The target was a carrier domain-containing protein from Actinocorallia.

Target sequence: MSSSESRSAARALIENSVDLAAVVDRLSDDDDLAFGGVDSGEIVRVGLRCEDVLGRPLTGDELAGLTSVRAVADLLEGAR

Starting minibinder sequence: MSIEEALAEYRRKAREEEDPDAQEIANEVVDVFEALNARAGGRKSEEQKRETLRDLIRWAERQLRARRQ

The two are predicted to dock like this:
Amino acid sequence: MSSSESRSAARALIENSVDLAAVVDRLSDDDDLAFGGVDSGEIVRVGLRCEDVLGRPLTGDELAGLTSVRAVADLLEGAR
Amino acid sequence: MSIEEALAEYRRKAREEEDPDAQEIANEVVDVFEALNARAGGRKSEEQKRETLRDLIRWAERQLRARRQ
Repeated sequence: MSSSESRSAARALIENSVDLAAVVDRLSDDDDLAFGGVDSGEIVRVGLRCEDVLGRPLTGDELAGLTSVRAVADLLEGAR
Repeated sequence: MSIEEALAEYRRKAREEEDPDAQEIANEVVDVFEALNARAGGRKSEEQKRETLRDLIRWAERQLRARRQ
């Protein structure tokens, strides 16, 4: 998966995990999701969807590290 | 029961588990919950905190299930 594809996948995944998808549209790739209005329960939902994509469980460190679109994209980019 | 009491009870139960995977996963739930709340800076409502905990317990169940297979 290319970095452009992984960033698009990350945004779509986050948008589908949050109650208000418009929040994601206003974030840059490096903006902190929590400060941008994505709450912690939504971040955990993002993590659960990442597990589905990767076909493996995330560690607690990986889950807590989903702090931006770029972090989610980087995690998904590791998928093979 | 309050979120703080629920978390403290979950933490205590993790210490009493004889299954090391369950203990590890329960400790991770507590750690992740605390990390996410610290980033929020206290802006979250009680209901948002409950939703977070419910989703983390789902994550924990998936983790434990994956390790047992």

Every structure and binding outcome described here was computed, not measured.

The first mutant, E28D with L36W, was predicted to be affinity-lowering. In the starting binder, Leu36 on helix 2 rested against target Ser40, while Glu28 only grazed target Gly60. The mutant could not be placed reliably on the target, so crowding by tryptophan was only a possible explanation. The starting sequence remained the working design.

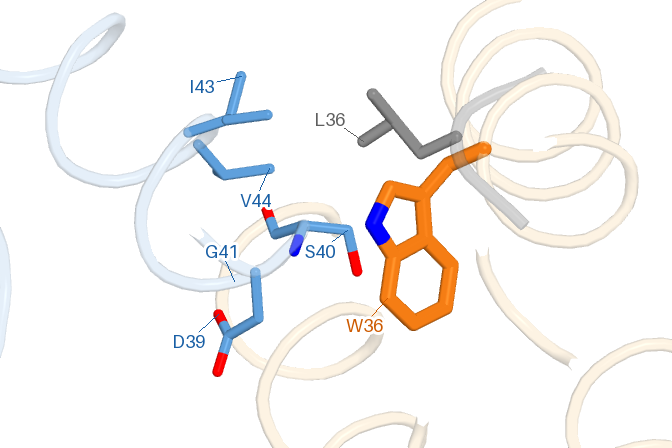
L36W is overlaid on the earlier pose near target Ser40 and Ile43, with the old side chain gray, the new one orange and target residues blue. Here and below, any dashes link polar atoms that lie close in one sampled model; some don't hold up in repeat predictions, and the text doesn't count them.

With N37Q and D55L, predicted affinity rose far above that of the working design. On binder helix 2, Asn37 had lacked a steady partner, but the longer Gln37 hydrogen-bonded to target Ser40. On helix 3, Leu55 gave up aspartate's salt bridge to target Arg45 and lay against Gly41 as well as Val44, a patch that plausibly suited a nonpolar side chain. Either mutation could have driven the gain, and both were carried forward.

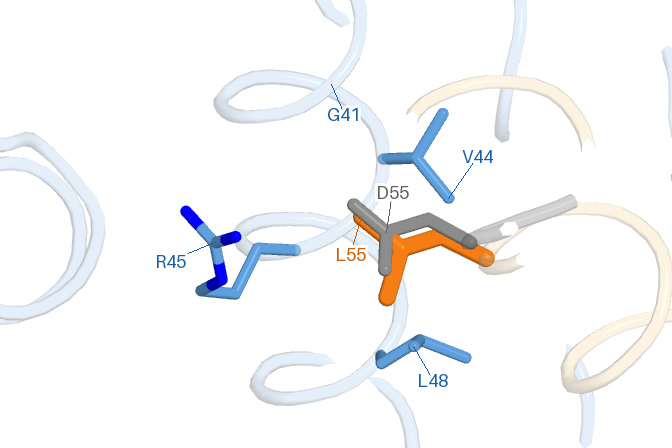
D55L is shown with target Gly41, Val44 and Arg45.

In the R62M and A66I mutant, modelled binding was weaker than in the working design. Arg62 on binder helix 3 had formed salt bridges with target Glu51 and Asp52, while touching Leu48 and hydrogen-bonding to its backbone. Met62 held no steady contact, whereas Ile66 still met target Pro57, making the lost arginine the likelier cause. Neither mutation was kept.

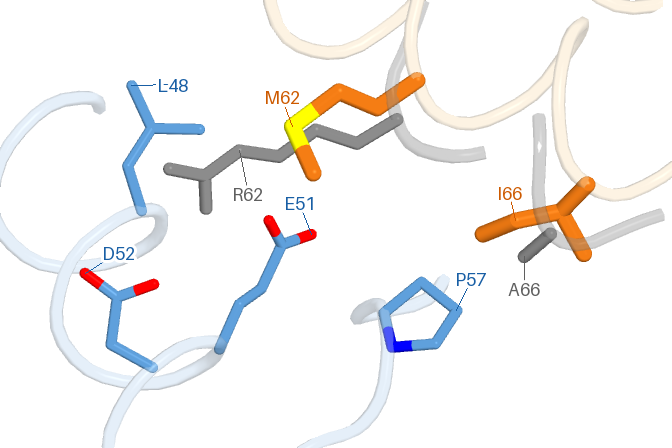
R62M and A66I are shown with target Leu48, Glu51, Asp52 and Pro57.

The L36I and R39Y mutant was predicted to be affinity-preserving. Binder Ile36 kept target Ser40 and added Ala64. Further along helix 2, Tyr39 replaced arginine's salt bridge to target Asp32 with a hydrogen bond, reached Ile43, and added backbone hydrogen bonds to Leu33 and Ala34. The extra contacts brought no clear gain, perhaps only offsetting the lost charge pair, and the working design stayed unchanged.

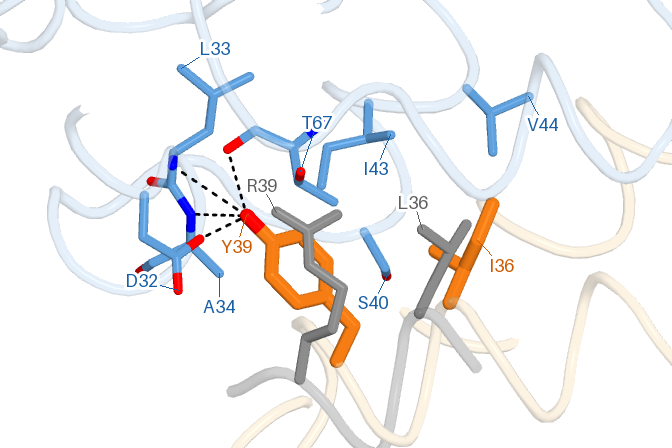
R39Y and L36I are shown with target Asp32, Ala34, Ser40 and Thr67.

For E28V with R62W, computed affinity sank far below that of the working design. Binder Val28, like the glutamate, merely brushed target Gly60. Trp62 lay against target Glu51, Arg56 and Pro57 but formed no salt bridges, suggesting that aromatic bulk could not replace positive charge beside this acidic patch.

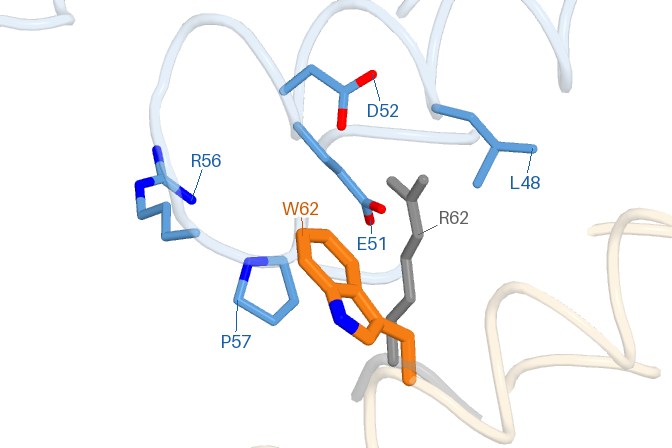
R62W is shown with target Glu51, Asp52, Arg56 and Pro57.

In the W59Y and R62K mutant, the predicted bond with the target was far weaker. Trp59 on binder helix 3 had covered target Thr59, Gly60 and Leu63 and hydrogen-bonded to Glu51. Tyr59 retained target Leu63 and made backbone hydrogen bonds, but lost the bond to Glu51. Binder Lys62 preserved the salt bridges without arginine's hold on target Leu48, and binder Leu36 left target Ser40. Even these conservative substitutions seemed costly together.

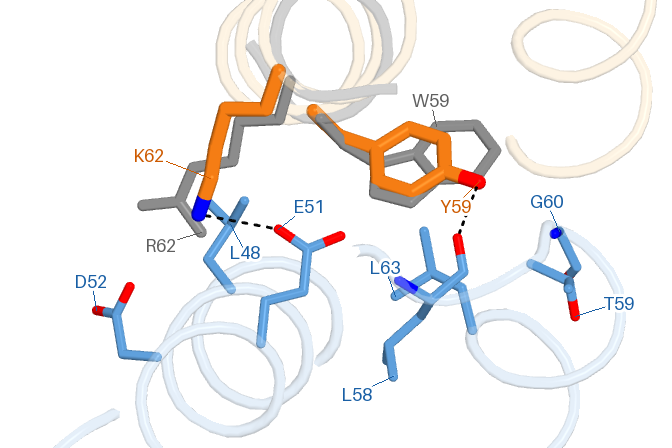
W59Y and R62K are shown with target Leu48, Glu51, Asp52 and Leu63.

Pairing R39D with R62F was predicted to be strongly affinity-lowering. No dependable bound structure emerged, but both binder arginines had paired with acidic target residues. Asp39 would put a negative charge near target Asp32, and Phe62 would offer no charge to target Glu51 and Asp52, so either could have contributed.

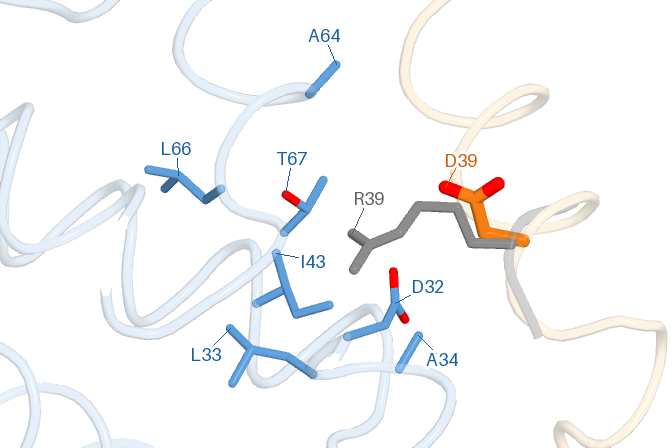
R39D is overlaid on the earlier pose near target Asp32, Ala34 and Thr67.

The expected affinity of the E28Q and L36D mutant fell far below that of the working design. Binder Gln28 remained marginal, while Asp36 and the loop residue Lys44 hydrogen-bonded to target Ser40. However, binder Gln37 lost its bond to that serine, and Val32 came away from target Gly60 and Leu63. A charge in place of leucine may have disturbed the seating of helix 2.

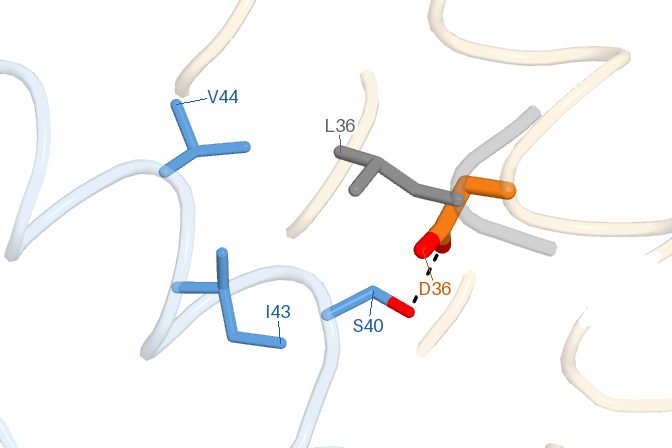
L36D is shown with target Ser40, Ile43 and Val44.

With R58K and R62Y, modelled binding was weaker than in the working design. Binder Arg58 had only skimmed target Leu48, and Lys58 had no steady partner. Tyr62 settled against target Glu51, Arg56 and Pro57, as tryptophan had, again pointing to the missing salt bridges as a likely cost.

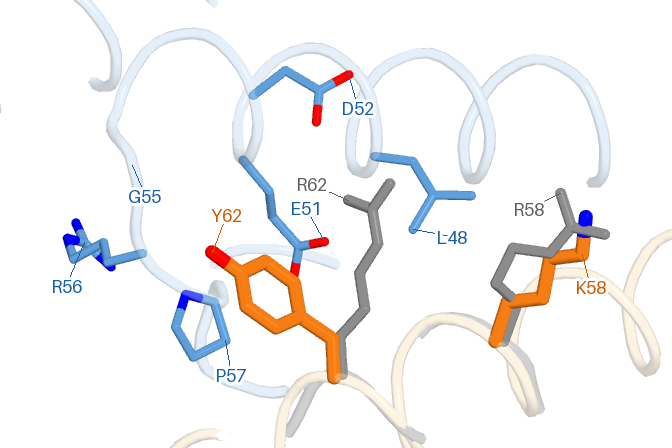
R62Y and R58K are shown with target Leu48, Glu51, Asp52 and Pro57.

The R39K and W59I mutant was predicted to lower affinity sharply. Its position on the target was uncertain, leaving no new contacts to interpret. Binder Lys39 kept a positive charge, but Ile59 could supply neither tryptophan's broad ring nor its hydrogen bond to target Glu51. The two effects could not be separated.

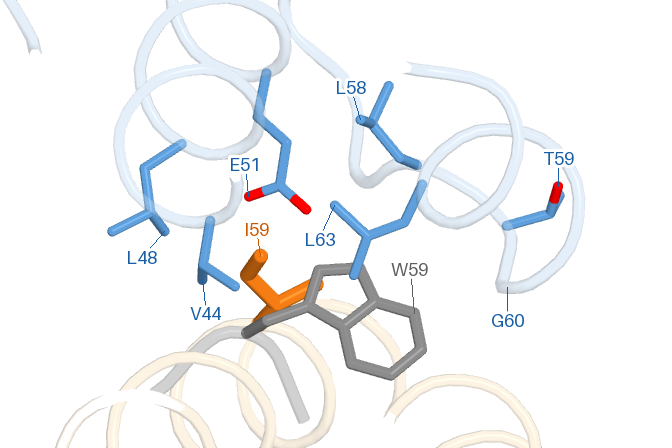
W59I is shown with target Glu51, Thr59, Gly60 and Leu63.

For L36Y with L56E, computed affinity dropped far below that of the working design. The binder's Leu36 and Leu56 had rested on target Ser40 and Val44, respectively. No trustworthy complex was obtained, though tyrosine may have been too bulky, and burying glutamate against a valine would be unfavorable.

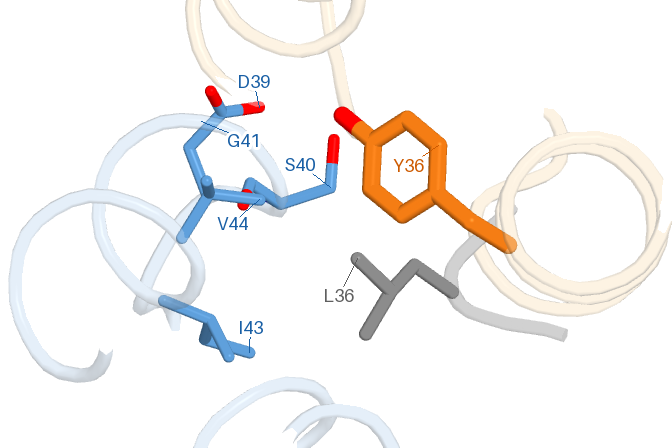
L36Y is overlaid on the earlier pose near target Ser40 and Val44.

In the A40Y and Q63V mutant, predicted binding was about as strong as in the working design. Tyr40, in a binder loop, spread over target Ala34, Asp39, Ser40 and Ile43, where alanine had hardly touched. In exchange, binder Leu36 lost target Ser40 and binder Arg39 lost target Ala34. Val63 on helix 3 kept target Pro57 but dropped glutamine's hydrogen bond to the Leu58 backbone. Gains and losses apparently balanced, and neither mutation was adopted.

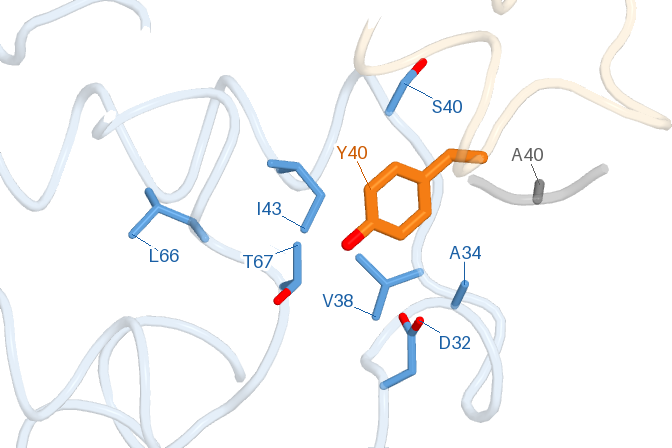
A40Y is shown with target Ala34, Ser40 and Ile43.

Q63R with A66V was predicted to leave affinity about unchanged. Both binder residues still leaned on target Pro57, although the hydrogen bond to the Leu58 backbone disappeared. This end of helix 3 seemed tolerant of substitution, and the working design was retained.

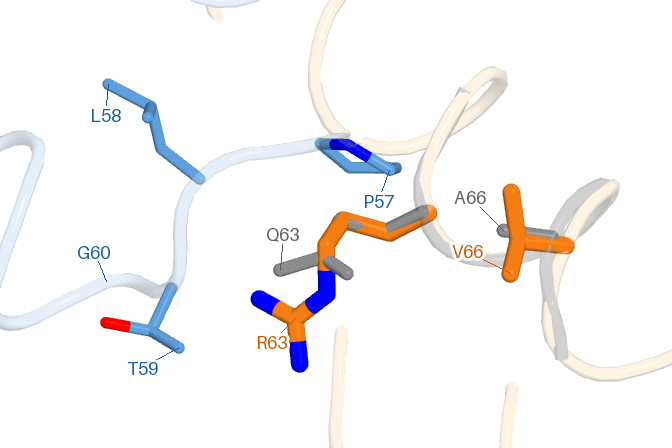
Q63R and A66V are shown with target Pro57 and Leu58.

The modelled affinity of the A35R and E51R mutant rose above that of the working design. On binder helix 2, Ala35 had made no steady contact, whereas Arg35 formed a salt bridge with target Asp61 and touched Ala64. On helix 3, Arg51 exchanged glutamate's salt bridge to target Arg45 for bridges to Asp19 and Asp39. The new charge pairs together presumably outweighed repulsion from the nearby target Arg45, and both mutations joined the working design.

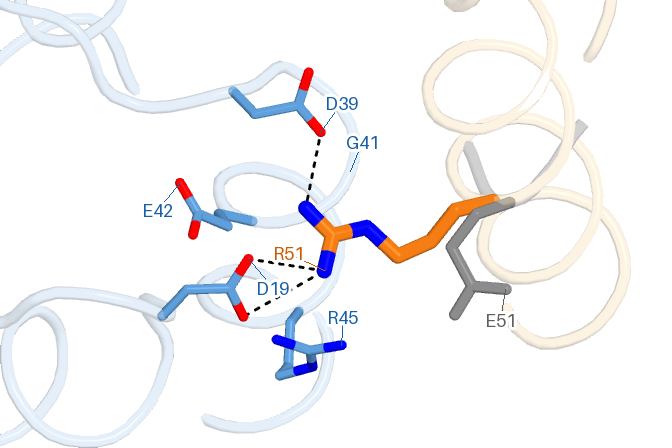
E51R is shown with target Asp19, Asp39 and Arg45.

In the W59L and Q63R mutant, the computed bond with the target was weaker than in this updated working design. Binder Leu59 contacted target Val44, Leu48, Glu51 and Leu63, but lost Thr59, Gly60 and tryptophan's hydrogen bonds. Binder Arg63 touched target Pro57 and Thr59 without bonding to Leu58. Because Q63R had been tolerated in another pairing, losing tryptophan was the more probable cause.

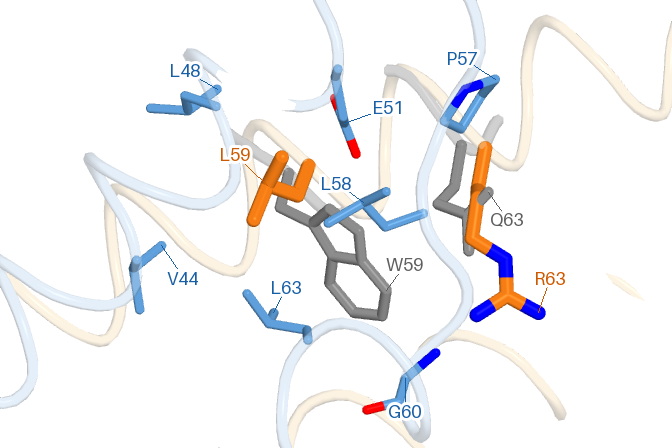
W59L and Q63R are shown with target Leu48, Glu51, Pro57 and Leu63.

The D31L and L36D mutant was predicted to be strongly affinity-lowering. Binder position 31 had no steady contact before or after. Asp36 again hydrogen-bonded to target Ser40, while binder Gln37 lost that serine, Val32 lost target Leu63, and Arg39 no longer rested on target Thr67. The recurring disruption along helix 2 implicated the aspartate.

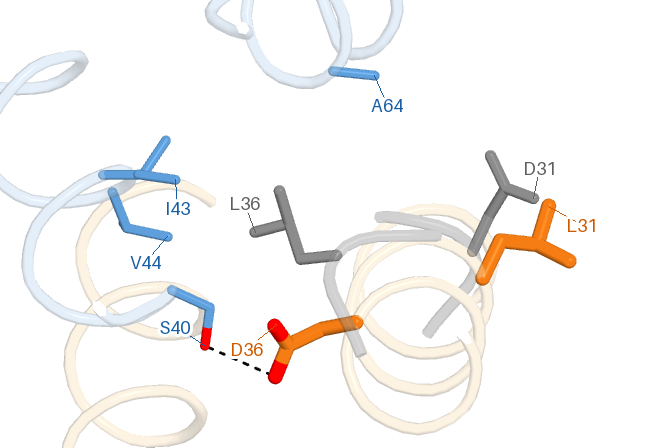
L36D and D31L are shown with target Ser40, Ile43, Val44 and Ala64.

With L36D and R58E, expected affinity sank far below that of the working design. Binder Glu58 touched target Leu48, as arginine did in the updated design, and Asp36 bonded to target Ser40. Yet binder Val32 left target Gly60 and Leu63, and Arg35 lost its salt bridge to target Asp61. Once more, a local hydrogen bond seemed to come at the expense of neighboring contacts.

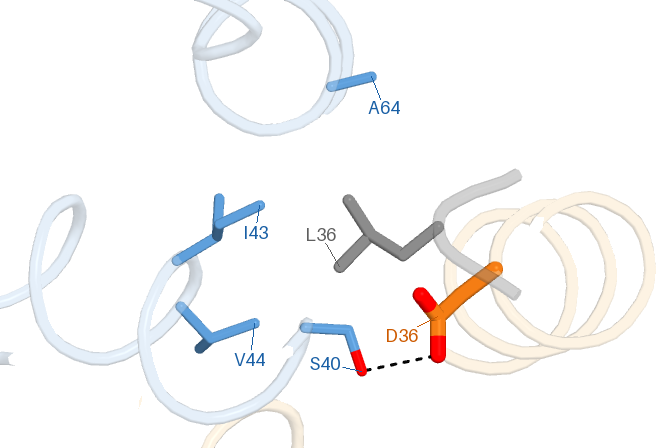
L36D is shown beside target Ser40, Ile43, Val44 and Ala64.

In the F33L and L56G mutant, predicted binding was far weaker than in the working design. No reliable placement was found. Binder Phe33 had made no steady target contact and may have supported the fold. Gly56 removed the side chain that had met target Val44, and glycine also tends to destabilize helices.

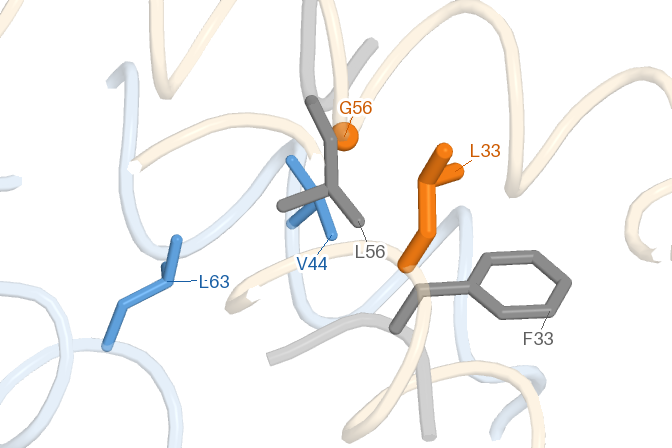
L56G and F33L are overlaid on the earlier pose near target Val44 and Leu63.

The best design overall carried A35R, N37Q, E51R and D55L. It was predicted to bind far better than the start, with a confidently modelled interface.

Final sequence: MSIEEALAEYRRKAREEEDPDAQEIANEVVDVFERLQARAGGRKSEEQKRRTLRLLIRWAERQLRARRQ

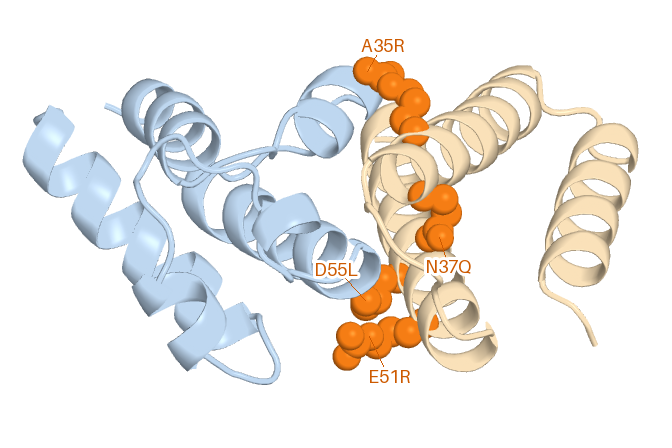
The final complex is shown with the target pale blue, the binder pale orange and the side chains from A35R, N37Q, E51R and D55L as orange spheres.

The predictions favored a binder with a nonpolar center flanked by arginines facing the target's acidic residues, although mutations came in pairs and individual roles remained inferences. In the center, binder Val32 and Trp59 covered target Gly60 and Leu63, while Leu55 and Leu56 met target Val44. Position 36 suited a medium aliphatic side chain beside target Ser40, to which binder Gln37 and Thr52 hydrogen-bonded. Around them, binder Arg35 paired with target Asp61, Arg39 with Asp32, Arg51 with Asp19 and Asp39, and Arg62 with Glu51 and Asp52.

Binder positions 40, 63 and 66 appeared more permissive, and tyrosine was tolerated at 39. The predictions disfavored mutants that replaced Trp59 or Arg62, put aspartate or a large aromatic at 36, or put glutamate or glycine at 56.